# Variants of an antibody Fv against FlgN

The target is the FlgN protein from Halanaerobium: MKDLFKLYQKLKSLTKAEADLIEAGDFDILQEKLASKNEVIAEIDKVEQEDYFAQLALSLTKDELQQKKTKLHNLLKEIAELQAQNMQELEEKKKENKERMISLYSREKSIKGYLNSDKYEAKFFDQKS

The starting Fv, numbered sequentially along its heavy chain (HC) and light chain (LC), is: VH: QVQLVQSGAEVKKPGSSVKVSCKASGWTSTNYTISWVRQAPGQGLEYLGYISFRFGVFNYNDKFKGRVTITADKSTSTAYMELSSLRSEDTAVYYCARSVYTASHELTDVWGQGTMVTVSS VL: DVVMTQSPLSLPVTLGQPASISCRSSQSLVDSSGLTSLYWFQQRPGQSPRRLIYKVSNRDSGVPDRFSGSGSGTDFTLKISRVEAEDVGVYYCMQNLEDLWTFGQGTKLEIK

Folding the sequences together gives this model.
């Protein structure tokens, strides 16, 4: 049975959990969660192609159908805002890590010239997109 | 580039109606919502309502229920706001604004250029 | 019915000085995710509104870091650490907790 609302709720749960992983710097676990999230997104797309609301309309009144559509609208809005906040936090964490690494290597007089190179930045921030 | 292009300025008599269009260009997805906001001269922002292309959902501010109708044409990516029984206090710039609601997208904020509607005898 | 109240409504500021705008909601804006649905908009003279801050404290792309948002529950603040000439305009708080938006009255920021 296809339940688009439950799929979006799972997506919300995954998106909410990502904030904790970003804060902790657990990027390997974050990558696994993003893979799970992509699988949920693919299932949502599949269910939406099957004309989900037309199927619901067979058993719901116009008012009941409108209420379900409104719930999904608001749920998607919440997910998008969570995603935007997570992306901003992730970018700040990447910037902090780069600045921290540059600072650490800048204190070593014997390697200070090499710390001006993009090699260290590429090593820590040239991760897959 | 995503843009919202609104129809041109209108001068209307009291008691008539106005229909403002808002065309989204540079974006082919239906995963967004168009909101309508107005601003009377020298006044603040006032929300009229919205339409969601993805779910076919709309709602209106209670202040305007009975006078406002917000619709959309998915094939042309165009939203419309119609306000009936116009009064002089409906003189305002009318804005459309887009919010993108995809599970994988960062929420972005795009506004139309505004449409001046003047209601005078 | 959520009421949004801003203060001050008029804010003359000397260039390079800080500015602070307060916004109070008639009820909590915390949503089911634990995020607070409070937003800040800027409208420069003759322009469409532009979102600056979403969910209390998150700057939109391209917004200078001299803008910051803070607050919780029903009390919120937009701060500009060093006002520049291009910051002239009207600032609005907005709630989006429910299906429909509600704006504050606006705060007109002017250079004195």
């Amino acid at each position: 049975m296809k339940d688009l609302f439950k799929l979006y709720q799972k997506l919300k749960s995954l998106t909410k959990a990502e904030a904790d992983l970003i804060e902790a710097g657990d990027f390997d676990i974050l990558q696994e969660k993003l893979a799970s999230k992509n699988e949920v997104i693919a299932e949502i797309d599949k269910v939406e192609q099957e004309d989900y609301f037309a199927q619901l309309a067979l058993s719901l009144t116009k008012d009941e159908l409108q209420q379900k559509k409104t719930k999904l609208h608001n749920l998607l809005k919440e997910i998008a805002e969570l995603q935007a906040q997570n992306m901003q936090e992730l970018e700040e964490k990447k910037k902090e890590n780069k600045e921290r690494m540059i600072s650490l290597y800048s204190r070593e007089k014997s390697i200070k010239g090499y710390l001006n190179s993009d090699k260290y930045e590429a090593k820590f921030f040239d991760q897959k997109s | 580039q995503v843009q919202l292009v609104q129809s041109g300025a209108e001068v209307k008599k009291p008691g008539s109606s106005v229909k403002v269009s808002c065309k989204a260009s540079g974006w082919t997805s239906t995963n967004y919502t168009i909101s309508w906001v107005r601003q009377a001269p020298g006044q603040g922002l006032e929300y009229l309502g919205y339409i969601s292309f993805r779910f076919g959902v709309f709602n209106y501010n209670d202040k305007f229920k009975g006078r406002v109708t917000i619709t959309a044409d998915k094939s042309t990516s165009t939203a419309y706001m119609e306000l009936s029984s116009l009064r002089s206090e409906d003189t305002a710039v009318y804005y459309c604004a887009r919010s993108v609601y995809t599970a994988s997208h960062e929420l972005t904020d795009v506004w139309g250029q505004g449409t001046m509607v003047t209601v005078s005898s | 019915d959520v009421v949004m109240t801003q203060s001050p409504l008029s804010l003359p500021v000397t260039l390079g000085q800080p500015a602070s705008i307060s916004c109070r909601s008639s009820q909590s804006l915390v949503d089911s995710s634990g995020l607070t649905s409070l937003y800040w908009f800027q409208q420069r003279p003759g322009q469409s509104p532009r979102r600056l801050i979403y969910k209390v404290s998150n700057r939109d792309s391209g917004v200078p870091d001299r803008f910051s948002g803070s607050g919780s529950g029903t009390d919120f603040t937009l701060k500009i650490s060093r006002v520049e000439a291009e910051d002239v305009g009207v600032y609005y708080c907005m709630q989006n907790l429910e299906d429909l938006w509600t704006f504050g009255q606006g705060t007109k920021l002017e250079i004195k």

Every effect on binding here is a prediction drawn from computed structures, and nothing has been measured.

1. We begin with HC Y50Q and HC S52L, which together are predicted to impair binding. In the starting design, both positions in CDR-H2 face target H73: the tyrosine packs against it and the serine just grazes it. The variant cannot be placed reliably on the target, so its contacts are unknown. Losing the aromatic ring is a plausible cause, but either swap could be responsible.

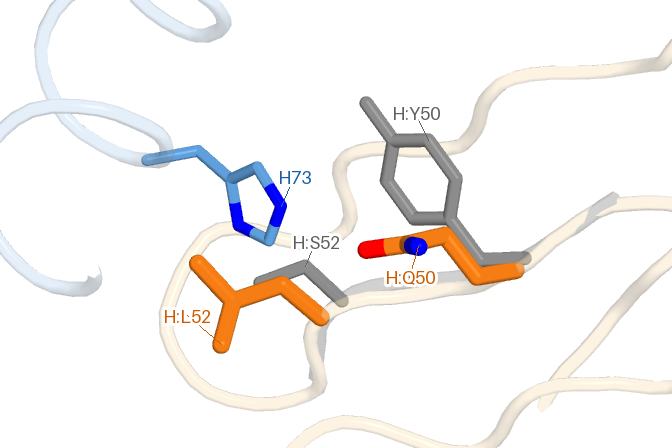
HC Y50Q and HC S52L are laid onto the starting pose beside target H73, with old side chains gray, new ones orange and target residues blue. These views use one predicted model apiece and draw its polar contacts as dashes; the text counts only contacts that most of the models share.

2. With HC H105G introduced, predicted affinity rises sharply. The CDR-H3 histidine has no stable partner, whereas glycine brushes target A80, Q83 and A84. New packing joins HC R54 to target L76, HC L107 to target A80 and LC D31 to target E78, although LC S33 loses its hydrogen bond to target K12. Removing the side chain probably lets the binder settle closer to the helix. This design becomes the current lead.

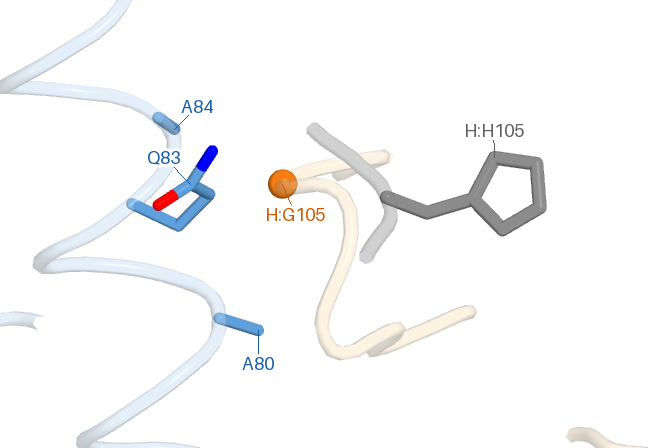
HC H105G is shown with target A80, Q83 and A84.

3. As for HC G105T with LC D99N, modeled binding suffers badly. The threonine makes no lasting contact. In CDR-L3, the asparagine turns glancing contacts into hydrogen bonds with target H73 and N74, and packs against target K77. Among other changes, HC T33 loses target H73 and HC Y101 loses target A80. Restoring a side chain at HC position 105 may undo the close fit, though the two swaps are not tested separately.

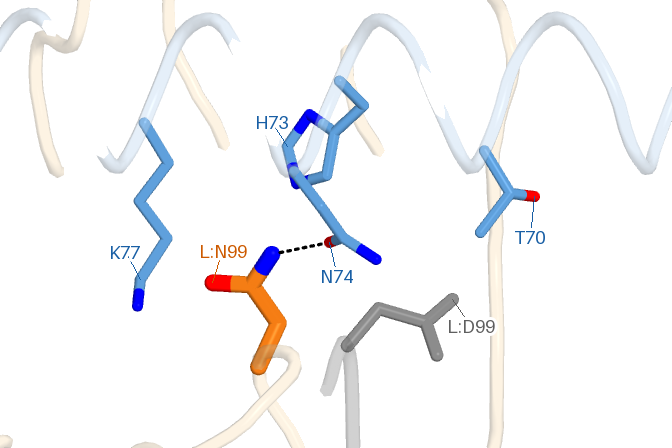
LC D99N is shown with target T70, H73, N74 and K77.

4. Here we model HC F58Y, and it appears to leave binding about the same. Both residues hydrogen-bond to target Q66 through the backbone, which probably explains why an extra hydroxyl on the ring matters little. The swap is not kept.

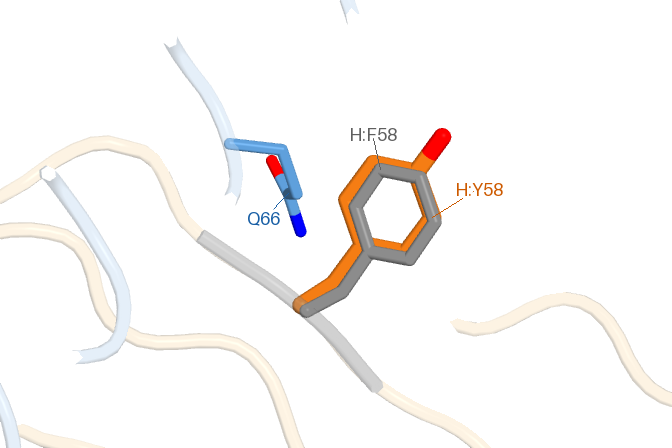
HC F58Y is shown with target Q66.

5. With LC L35I in place, predicted affinity falls steeply. The CDR-L1 leucine rests against target L82 and Q85, while the isoleucine design yields no trustworthy pose. The two side chains match in size and are both hydrophobic, so shape is the likely issue: isoleucine branches closer to the backbone.

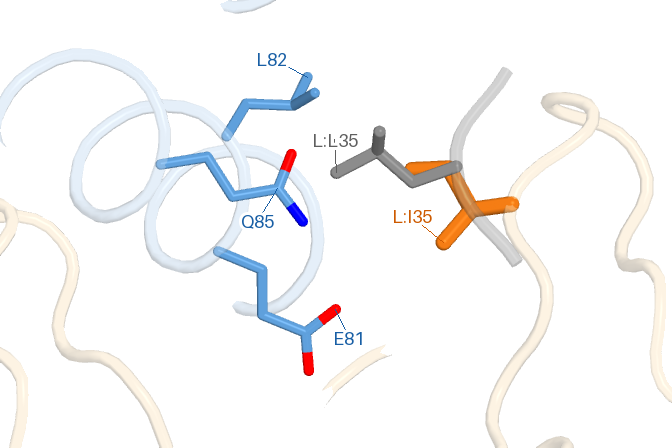
LC L35I is shown with target E81, L82 and Q85.

6. In the case of LC L35K, computed binding suffers heavily. Lysine only skims target E81 and Q85, forming no salt bridge to replace the leucine's packing. The binder shifts, HC T33 loses target H73, and HC L107 loses target A80 and E81. Together with the isoleucine result, this suggests that the site needs both the shape and the nonpolar character of leucine.

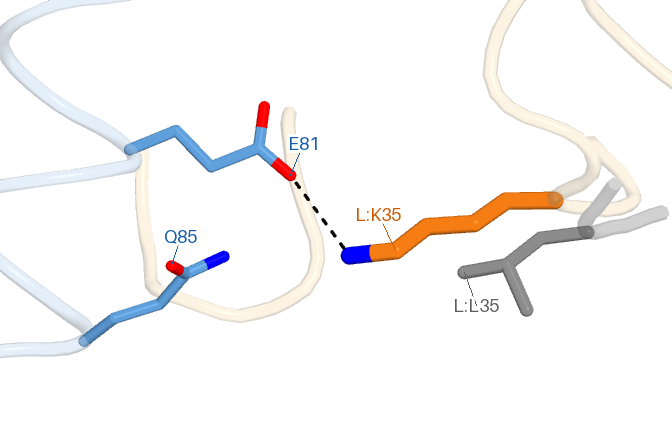
LC L35K is shown near target E81 and Q85, with the old binder laid onto the new pose.

7. This design models LC R59N, and binding appears essentially unaffected. A backbone hydrogen bond from CDR-L2 to target Q88 fades to a light touch, suggesting that this bond contributes little. The current lead keeps its arginine.

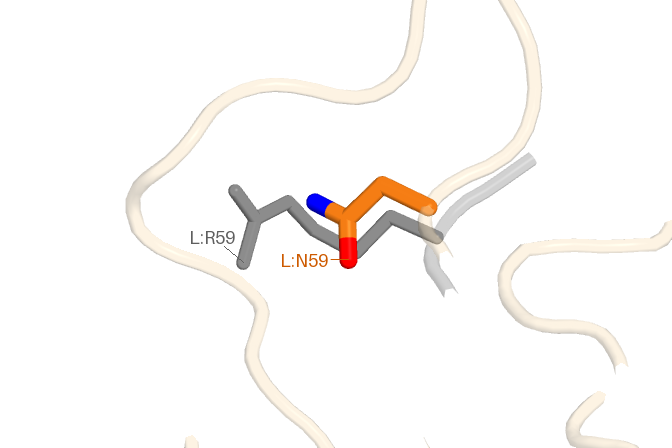
LC R59N is shown with no target residue close enough to draw.

8. With LC S32D introduced, predicted affinity holds steady. The serine's hydrogen bonds to target K12 and E78 disappear, and the aspartate puts a negative charge near that same glutamate. A new hydrogen bond between LC D99 and target N74 may compensate, but the contacts do not fully explain the tolerance. The current lead stands.

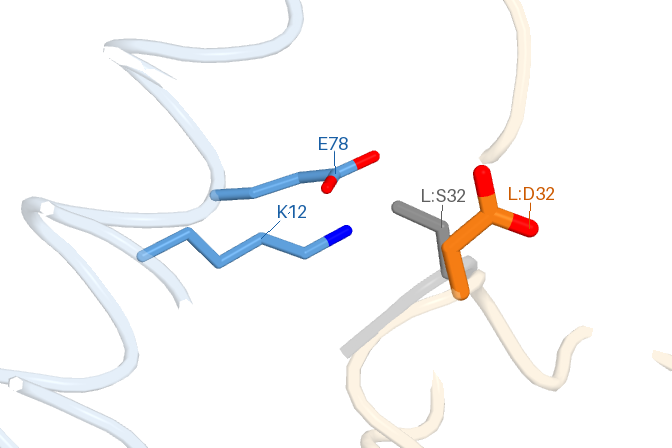
LC S32D is shown with target K12 and E78.

9. As for HC T102I, modeled binding is far weaker. The CDR-H3 threonine lightly touches target L76 and A80, and isoleucine grazes only the latter. The pose moves, and packing is lost between HC T33 and target H73, LC D31 and target E78, and LC Y39 and target E81. The larger side chain may alter how the loop sits, with effects across both chains.

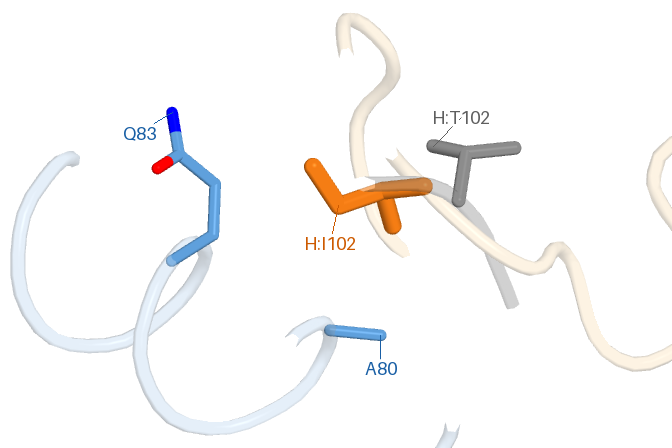
HC T102I is shown with target A80 and Q83.

10. What we model here is HC G56D, and it appears to enhance binding. A faint contact with target K69 becomes a backbone hydrogen bond, while HC V57 stops packing against target H73. A negative charge near the lysine may also help, although no salt bridge is seen. The swap joins HC H105G in the current lead.

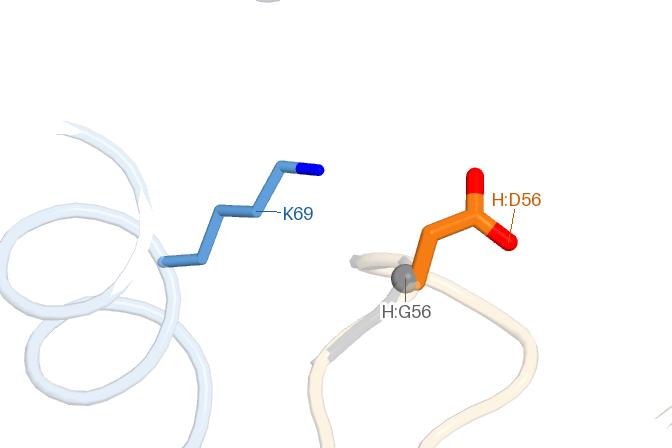
HC G56D is shown with target K69.

11. With HC F58K and LC N96E introduced, predicted affinity drops a long way. The lysine preserves the backbone bond to target Q66. In CDR-L3, glutamate trades the asparagine's hydrogen bonds to target K77 for a salt bridge, but also lies near the negative target E81. The binder shifts, and HC A103 loses target I41. Repulsion may outweigh the salt bridge, though the HC swap could share the blame.

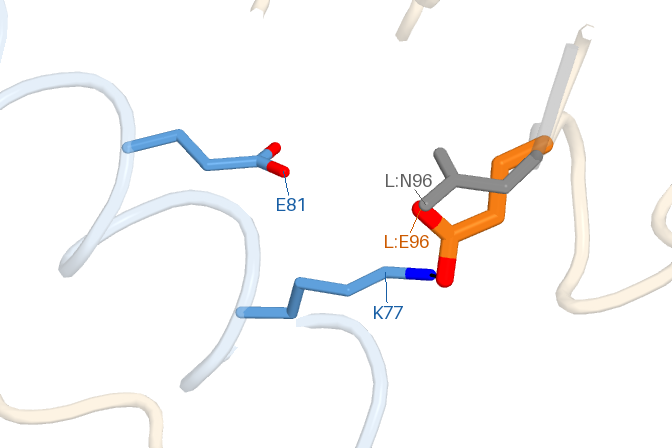
LC N96E is shown near target K77 and E81, with the old binder laid onto the new pose.

12. In the case of HC L107W with LC N96D, computed binding suffers greatly. The CDR-H3 leucine lies across target A80, E81 and A84, whereas tryptophan leans on target K77 instead, perhaps too bulky for the original spot. Like glutamate before it, the aspartate pairs with target K77 while sitting close to target E81. Both designs with an acid here fare poorly, but neither isolates its effect.

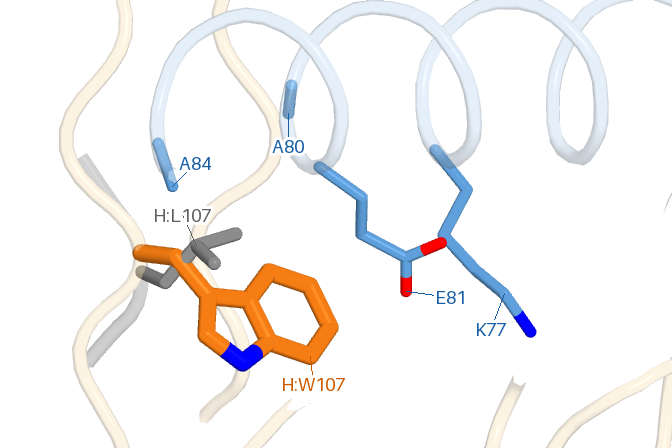
HC L107W is shown with target K77, A80, E81 and A84.

13. The swap modeled here is HC V57Q, and it appears to impair binding. Glutamine keeps the valine's packing against target K69 and T70, reaches target H73 and hydrogen-bonds to target T70. However, HC T33 loses target H73, HC A103 loses target I41, and the backbone bond to target K69 passes from HC D56 to HC F55. The local gains seem not to repay the disturbance elsewhere.

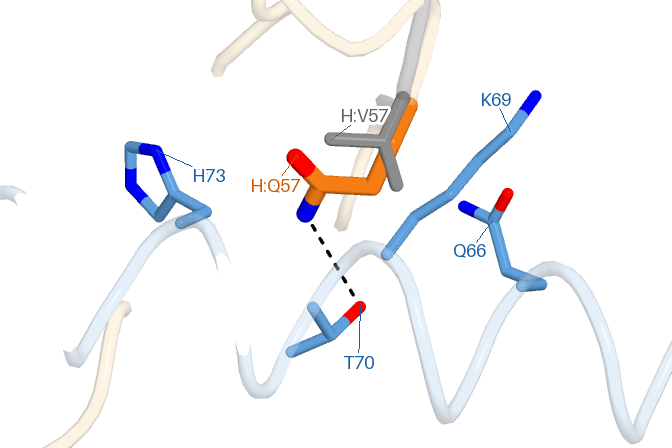
HC V57Q is shown with target Q66, K69, T70 and H73.

14. With HC A103W and HC E106Y introduced, predicted affinity rises. Where alanine reaches only target I41, tryptophan packs against target Y8, L11, I41, L76 and I79. Neither residue at HC position 106 makes a steady contact, and the backbone bond to target K69 again moves from HC D56 to HC F55. Filling a hydrophobic pocket between helices is the likeliest explanation, but the gain belongs to the pair. Both swaps are kept.

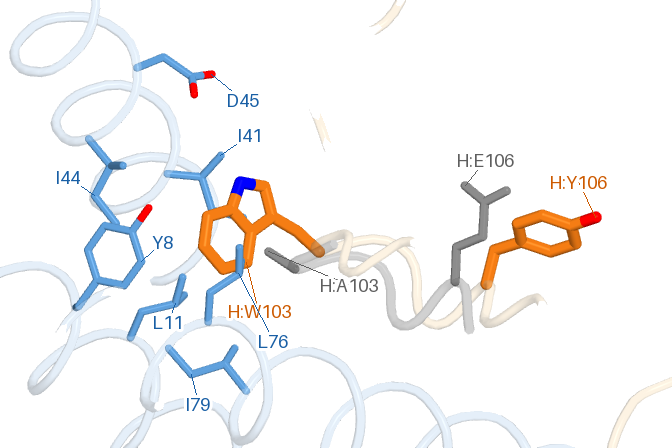
HC A103W and HC E106Y are shown with target Y8, L11, I41, I44, D45, L76 and I79.

The best design overall carries HC G56D, A103W, H105G and E106Y. Its interface is modeled with confidence, and it is predicted to bind far better than the start.

Its sequence is: VH: QVQLVQSGAEVKKPGSSVKVSCKASGWTSTNYTISWVRQAPGQGLEYLGYISFRFDVFNYNDKFKGRVTITADKSTSTAYMELSSLRSEDTAVYYCARSVYTWSGYLTDVWGQGTMVTVSS VL: DVVMTQSPLSLPVTLGQPASISCRSSQSLVDSSGLTSLYWFQQRPGQSPRRLIYKVSNRDSGVPDRFSGSGSGTDFTLKISRVEAEDVGVYYCMQNLEDLWTFGQGTKLEIK

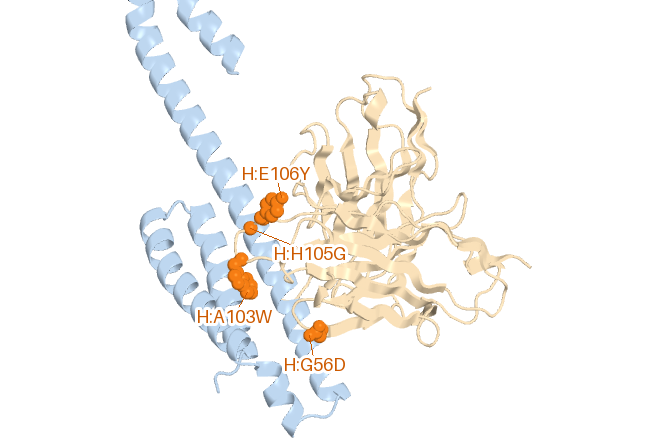
The whole final complex shows the target in pale blue and the binder in pale orange, with side chains that differ from the start as orange spheres.

So what does FlgN want from a binder? The predictions favor aromatic side chains at HC F55, Y101 and W103, covering the hydrophobic surface around target Y8 and L76. They favor leucine at HC 107, over target A80 and A84, and at LC 35, against target L82. Glycine suits HC 105, aspartate suits HC 56, and HC T33 and Y50 support target H73. On the polar side, neutral LC N96 hydrogen-bonds to target K77, while LC Y39 and K55 hold target E81.

The predictions argue against isoleucine or lysine at LC 35, isoleucine at HC 102 and glutamine at HC 57. Less certainly, because the swaps come in pairs, they discourage removing the ring at HC 50, adding bulk at HC 107 or placing an acid at LC 96. Across these models, an extra hydrogen bond or salt bridge often fails to make up for lost packing elsewhere.